# Mutational review of a minibinder for a DUF5606 domain-containing protein

The target is a DUF5606 domain-containing protein from uncultured Porphyromonas sp.

Target sequence: MLKTILSVSGKPGLYRLLSQGKNNLIVESLQTGQRIPIHPKDRVVSLGDISMFTDAEDIALSEVLTRVHQRQSGAPFTDDLLKDGDALRSVFAEILPSYDRDRVYTSDIKKLFTWYNILVSAGITSFGEAEEDTRDH

Starting binder: MKIKPEKIKYGDSMTEEHKKEAIMILDDIKEELKKLGSEKLAKEIEKDIKIFRMMLEDPPPEQEDEAMKMFDKIHEKYEKKIEELQ

This is the structural model for those sequences.
Amino acid sequence: MLKTILSVSGKPGLYRLLSQGKNNLIVESLQTGQRIPIHPKDRVVSLGDISMFTDAEDIALSEVLTRVHQRQSGAPFTDDLLKDGDALRSVFAEILPSYDRDRVYTSDIKKLFTWYNILVSAGITSFGEAEEDTRDH
Amino acid sequence: MKIKPEKIKYGDSMTEEHKKEAIMILDDIKEELKKLGSEKLAKEIEKDIKIFRMMLEDPPPEQEDEAMKMFDKIHEKYEKKIEELQ
């Protein structure tokens, strides 16, 4: 479940929500384990609140990450791939062919794949409570 | 990317878990100061941590705001010192 996984503007990486106080949140870096306070002035987004644009219905980030994990067989993306804009777009087109090319930027794809690397490195490989059925007929 | 309008909620009061996590943040800073070679600053923050712990012992409601203001001041002060040492 991604609801407790946070992105904080101006801070690299991802954080796990540990506690909610009156004046701040306390979060923990998924990369370093460092605990920091987050204040109301900070811009914080739960990954569970993010969707990606397609040519039809928006798709929850949890479903996109599930597809990424399936395509990668749990392996992280390499730094070389993350630096290659053409490769990013090509790989993402395999994962989500219907993505909206006008509203999903290469930087969004890079961010998504970077987040995937952080999540799997932290041992988070189940991204949603209910996945769409991927049954073949 | 599209973000839903829901925002993360803050609590009404300081829970015991939040107190514990706040103290752990300051202890982590103390240990980082030791790693950076500043035993003087580590001893200074330890004094502040002791006062903060005392403020957290059974505080009346109006003291919770003061405790969190003290936390913010300690956190900001010593994070700045860590940045200066790096």

All structures and mutation effects described here are computed predictions, not measurements.

## 1. F71R/E79A

The F71R/E79A mutant is disfavored by the calculation. In the starting design, binder F71 on helix 3 rests against target P37, while E79 only grazes target Q34. The mutant has no reliable pose. Putting a charge in place of the ring beside proline is a plausible cause, though the mutations are not separated.

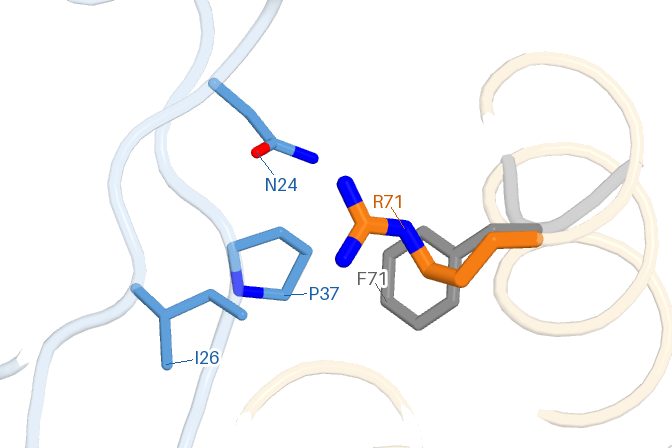
F71R overlaid on the baseline pose near target N24, I26 and P37, with the old side chain gray, the new one orange and target residues blue. Here and below, any dashes link polar atoms that lie close in one sampled model; the discussion ignores those that don't recur across predictions.

## 2. D12E

D12E underperforms in silico. This binder loop position only brushes target K22, and the mutation keeps its charge, yet the model can no longer place the binder confidently. The contacts do not explain the loss.

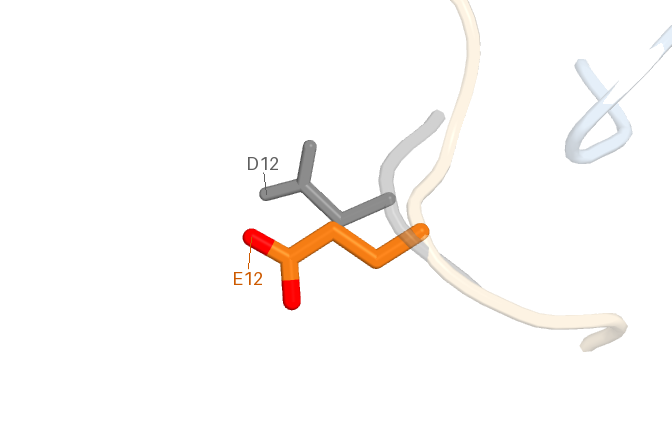
D12E, with no target residue close enough to be drawn.

## 3. K2R/I8K/A22S

K2R/I8K/A22S gives a predicted loss, with no dependable pose. In the baseline, binder K2 forms a salt bridge with target D58, I8 lies against target L25 and V44, and A22 skims target I26. Charging the hydrophobic loop contact at position 8 is the likeliest problem, but it is not tested alone.

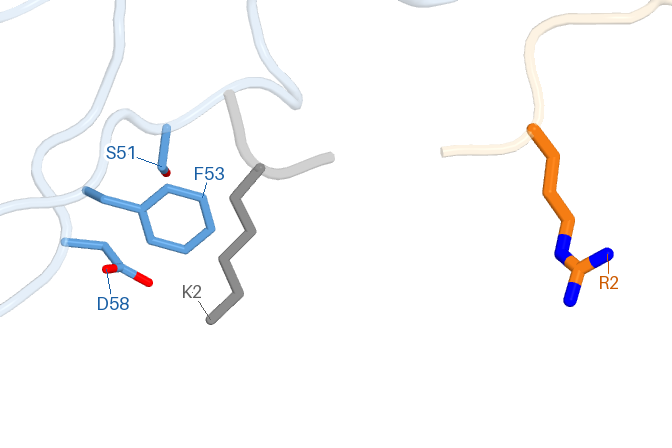
K2R overlaid on the baseline pose beside target S51, F53 and D58.

## 4. K2I/I3W/G11D

The calculation is indifferent to K2I/I3W/G11D, and the baseline stands. Binder I2 gives up the salt bridge to target D58, while the bulkier W3 reaches target I50 as well as V45. Positions 2 and 11 keep their backbone hydrogen bonds to target S51 and G21, which may explain their tolerance of new side chains.

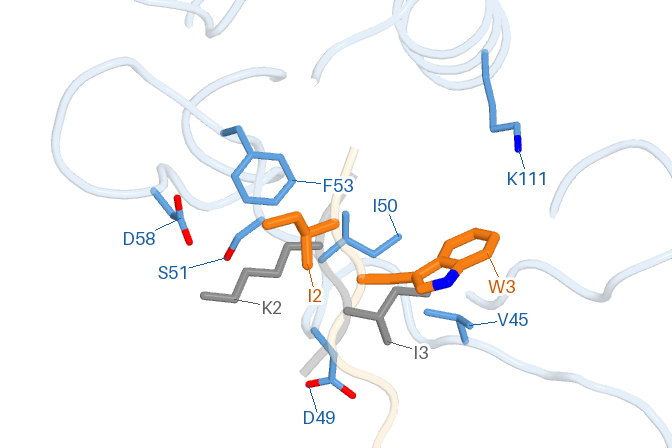
K2I/I3W with target V45, I50, S51, F53 and D58.

## 5. H75Y

H75Y produces a large predicted gain and becomes the baseline. Both the old and new rings on binder helix 3 sit against target P37. Aromatic faces stack well on proline, and tyrosine may cover it better than the smaller histidine. The contact partner is unchanged, however, so the size of the gain is unexplained.

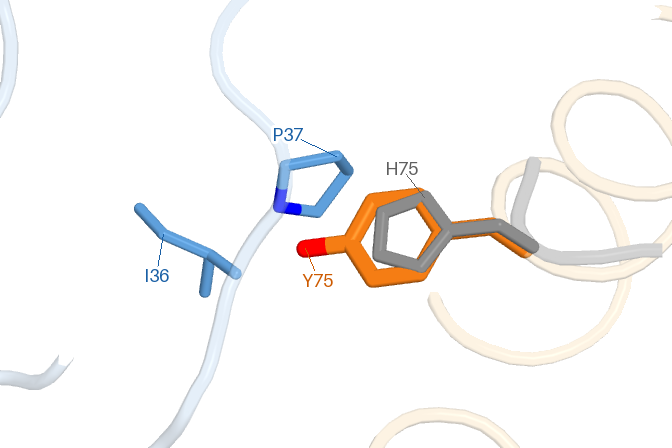
H75Y beside target I36 and P37.

## 6. K2R/K4R/E21D

K2R/K4R/E21D performs about as well as the baseline in silico and is not kept. Binder R2 preserves the salt bridge to target D58, and R4 the backbone bond to target D49. On helix 1, the shorter D21 trades contact with target L18 and a salt bridge to R35 for a hydrogen bond to S19.

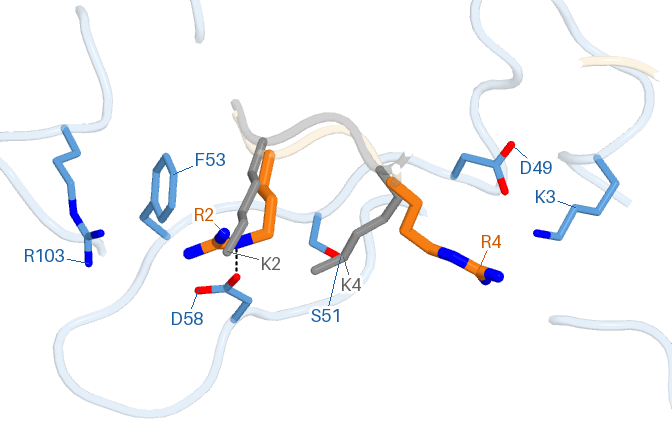
K2R/K4R with target D49, S51, F53, D58 and R103.

## 7. K2R/I25V

By the model, K2R/I25V is more likely to bind, and both mutations carry forward. Binder R2 adds packing against target D58 to the existing salt bridge, despite approaching the like-charged target R103. The smaller V25 on helix 1 keeps target I26 and R35 but loses I36. Closer engagement of D58 may help, though neither mutation is isolated.

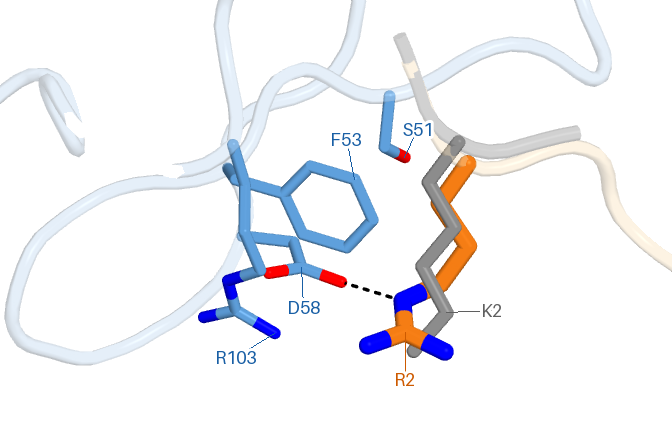
K2R with target S51, F53, D58 and R103.

## 8. Y10D

The calculation disfavors Y10D. Binder Y10 spreads across target K22, N23, N24, L25 and P40, whereas aspartate only skims Q20, G21 and K22. A short, charged side chain probably cannot replace the broad surface that the ring presents to this target loop.

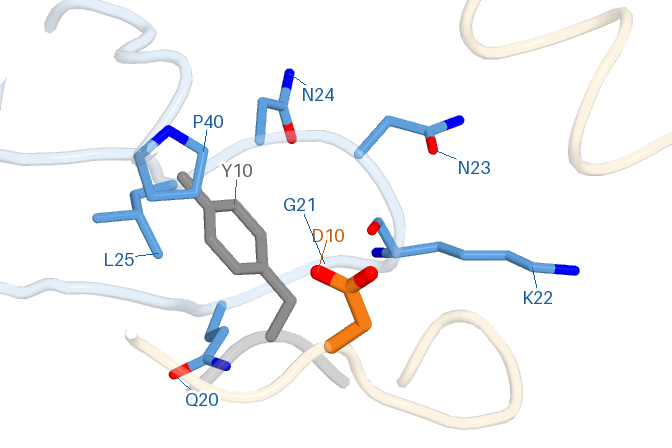
Y10D beside target Q20 through L25 and P40.

## 9. Y10L/H18F/V25N

Y10L/H18F/V25N brings a large predicted loss, and no trustworthy pose remains. It removes the ring at binder position 10, the side chain with which H18 hydrogen-bonds to target S19 and N24, and the nonpolar group that V25 sets against target I26. Any of these could contribute.

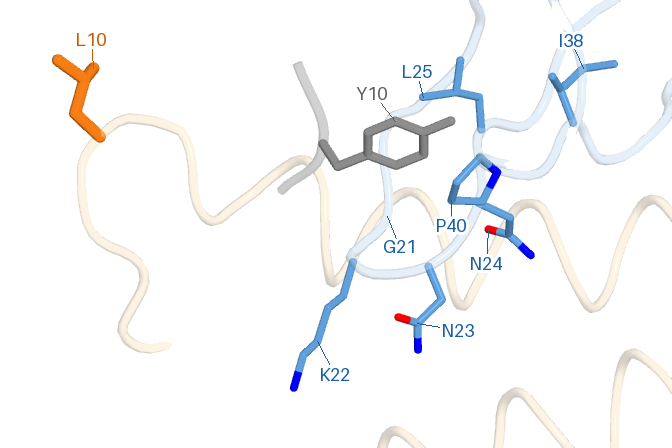
Y10L overlaid on the baseline pose near target K22, N23, N24, L25 and P40.

## 10. R2F

R2F makes no appreciable predicted difference, so arginine stays. Binder F2 keeps the backbone bond to target S51 and lies against S51, F53 and D58. The salt bridge disappears, but so does the like-charge approach to target R103. A positive charge here appears optional.

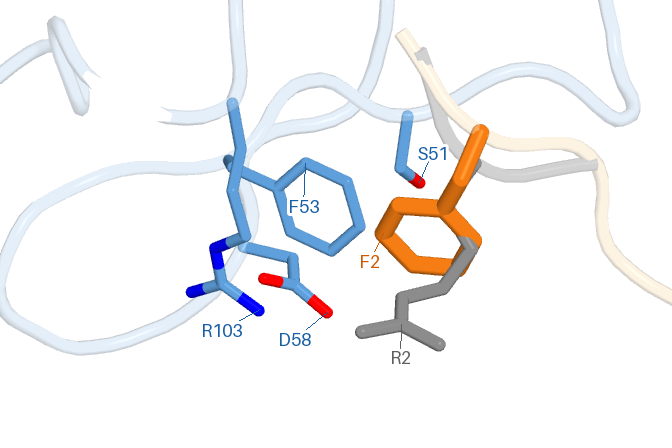
R2F with target S51, F53, D58 and R103.

## 11. M14I/E21D/M24L

M14I/E21D/M24L outperforms the baseline in silico and replaces it. Binder D21 again exchanges the salt bridge to target R35 for a hydrogen bond to S19, this time retaining L18 as well as I26. L24 leans on target R35 as methionine did, and loop position 14 has no persistent contact before or after. Since E21D also appears in the neutral mutant 6, it cannot simply take the credit.

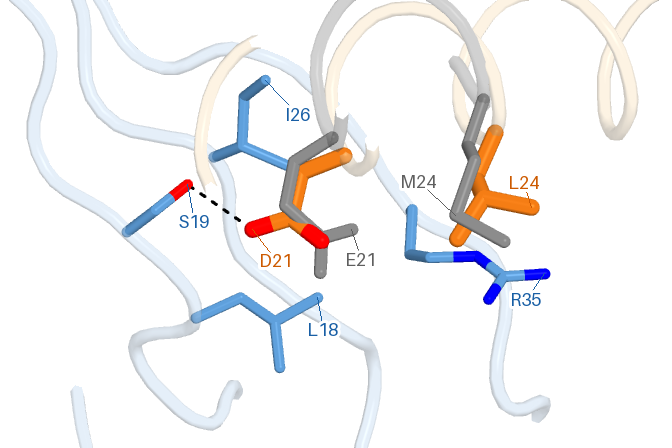
E21D/M24L with target L18, S19, I26 and R35.

## 12. K4R/L24V/Y75F

K4R/L24V/Y75F is strongly disfavored by the calculation. Binder R4 keeps only its backbone bond to target D49, V24 still meets target R35, and F75 touches target I36 as well as P37. Binder D28 loses a hydrogen bond to the backbone of R35. The missing tyrosine hydroxyl or valine's poorer helix propensity could matter, but these modest contact changes do not settle it.

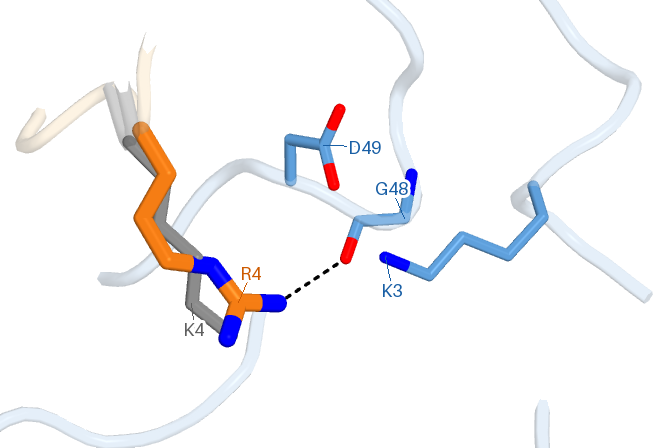
K4R near target K3, G48 and D49.

## 13. K4R/G11E/E32Q

K4R/G11E/E32Q yields a predicted gain and is adopted. Binder R4 and E11 preserve the backbone bonds to target D49 and G21. On helix 1, Q32 hydrogen-bonds to target Q34, where glutamate had no lasting contact. Binder I14 and E64 now engage target K22, and E6 bonds to D49, although Y10 loses target P40. The benefit may be spread across these additions. The result also suggests that K4R alone did not cause the previous loss.

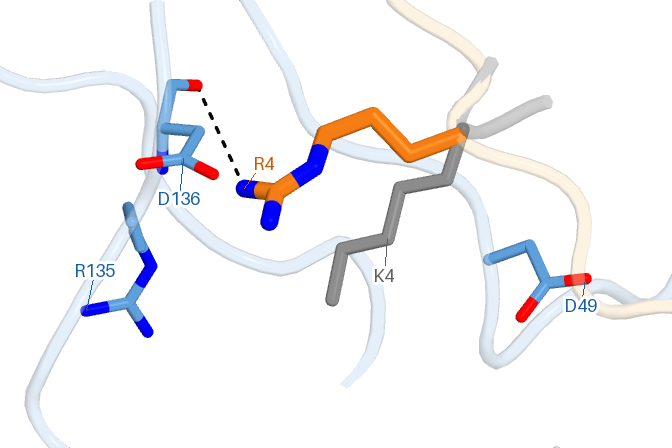
K4R near target D49, R135 and D136.

## 14. S13H/H18F

The model finds S13H/H18F about as likely to bind as the baseline, which is retained. Binder position 13 still only grazes target K22. F18 on helix 1 loses histidine's hydrogen bonds to target S19 and N24 but lies against G21, N24 and I26, so ring packing may compensate.

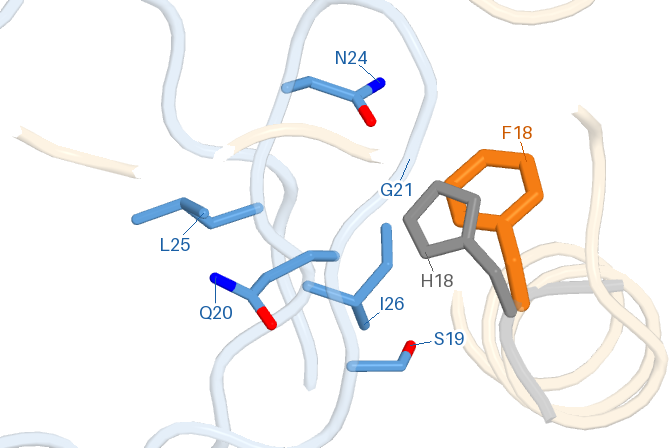
H18F with target S19, G21, N24 and I26.

## 15. R2F/R4Y/E17N

R2F/R4Y/E17N is less likely to bind, by the model. Binder Y4 loses the backbone bond to target D49, F2 loses target D58, and N17 draws back from target S19. Binder M1 also leaves target M52, and the E6 and E64 interactions gained in mutant 13 disappear. R2F alone was neutral earlier, so suspicion falls on the other mutations, particularly R4Y loosening the N-terminal segment.

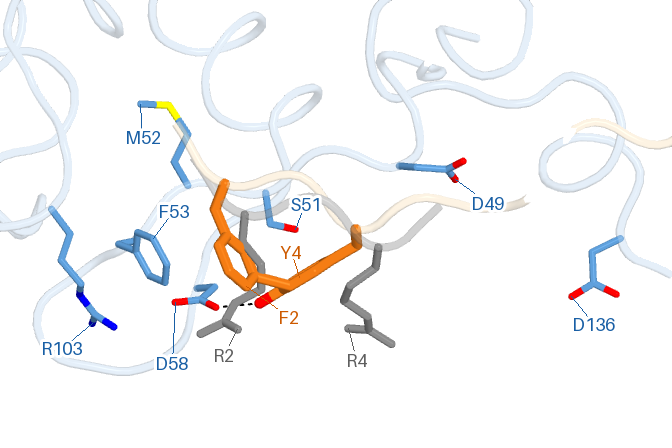
R2F/R4Y with target D49, S51, M52, F53 and D58.

## 16. H18F/A22M/D72Y

H18F/A22M/D72Y shows neither a predicted gain nor a loss and is set aside. Binder F18 again forgoes the histidine hydrogen bonds, while the longer M22 makes fuller contact with target I26. Y72 on helix 3 replaces a hydrogen bond to target H39 with one to N24 and touches P37. The added bulk fits without evident benefit.

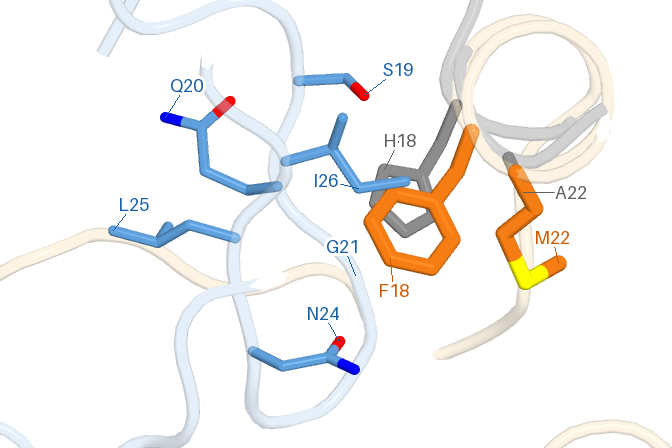
H18F/A22M with target S19, Q20, G21, L25 and I26.

## 17. I3V

I3V ties with the baseline in silico and is not adopted. Valine in the binder's N-terminal loop reaches target V45 just as isoleucine does, so the extra carbon appears unnecessary.

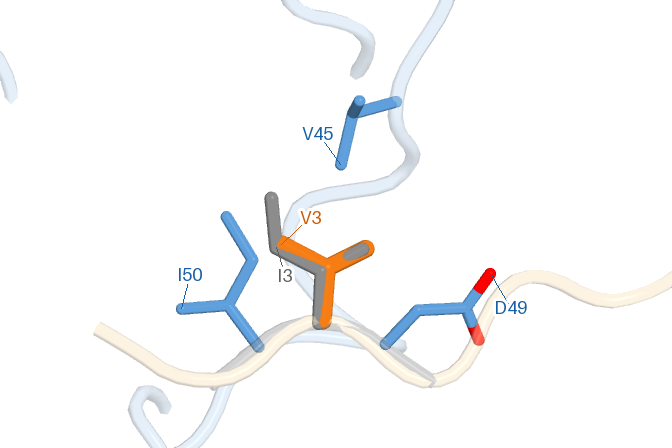
I3V near target V45, D49 and I50.

## 18. I3V/S13H/E46Q

The calculation shows no preference between I3V/S13H/E46Q and the baseline, which stays. Binder V3 keeps target V45, H13 remains marginal at target K22, and position 46 on helix 2 has no sustained target contact in either form.

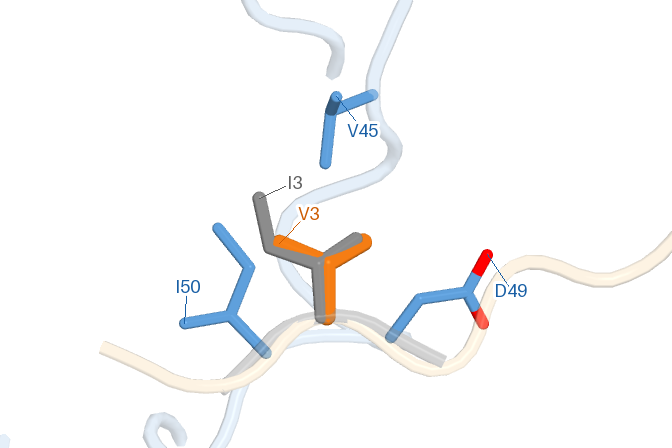
I3V beside target V45, D49 and I50.

## 19. K9S/H18F/K35R

K9S/H18F/K35R leaves the prediction essentially unchanged and is not kept. Binder S9 adds a side-chain hydrogen bond to target Q20 alongside the backbone one. F18 again trades hydrogen bonding for ring contact with target G21, N24 and I26, and binder position 35 stays out of the interface.

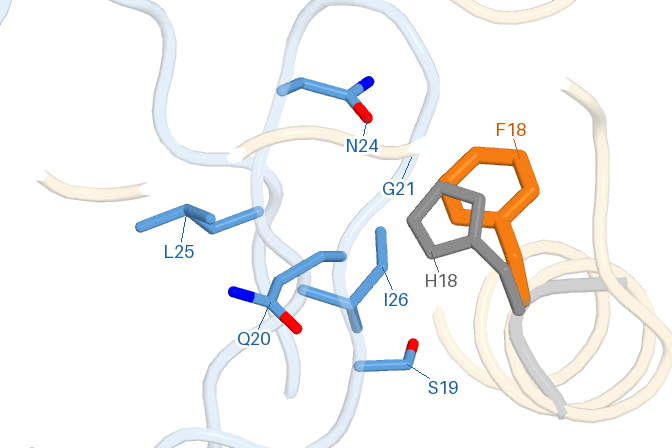
H18F among target S19, G21, N24 and I26.

## The final design and what the target favors

Mutant 13 is the best design overall, with a confidently modelled interface and a large predicted gain over the start. It carries K2R/K4R/G11E/M14I/E21D/M24L/I25V/E32Q/H75Y.

Final binder: MRIRPEKIKYEDSITEEHKKDAILVLDDIKEQLKKLGSEKLAKEIEKDIKIFRMMLEDPPPEQEDEAMKMFDKIYEKYEKKIEELQ

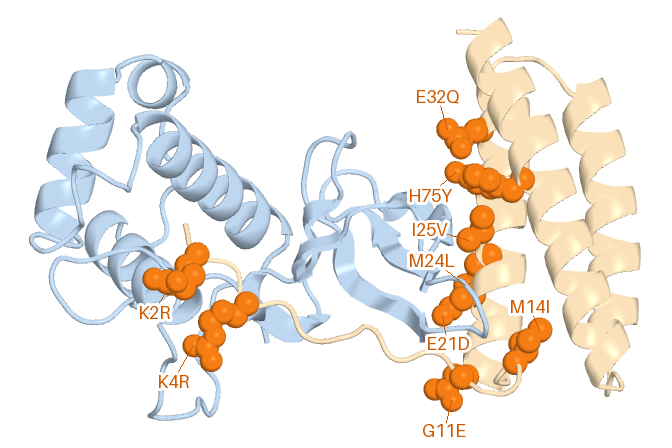
The final complex, with the target pale blue, the binder pale orange and side chains that differ from the start as orange spheres.

The predictions favor an extended binder N-terminus, with M1 nestled among target I50, M52, L112 and W115, and backbone bonds from positions 2, 4 and 11 to target S51, D49 and G21. Position 2 accepts basic or hydrophobic side chains, position 3 hydrophobic ones of varied size, and position 4 lysine or arginine.

The clearest side-chain preferences are tyrosine at binder position 75, against target P37, and tyrosine at position 10, across target K22 to N24. Along helix 1, the model accepts histidine or phenylalanine at 18, an acid at 21, and nonpolar residues at 24 and 25 beside target R35 and I26. Acidic binder residues complement the target's basic ones, D28 pairing with R35, and E64 and D65 with K22.

Binder mutations to avoid are Y10D and D12E, each disfavored alone. More tentatively, because they lose only in combination, the predictions argue against charges at the hydrophobic positions 8 and 71, and against R4Y, Y10L, L24V, V25N and Y75F.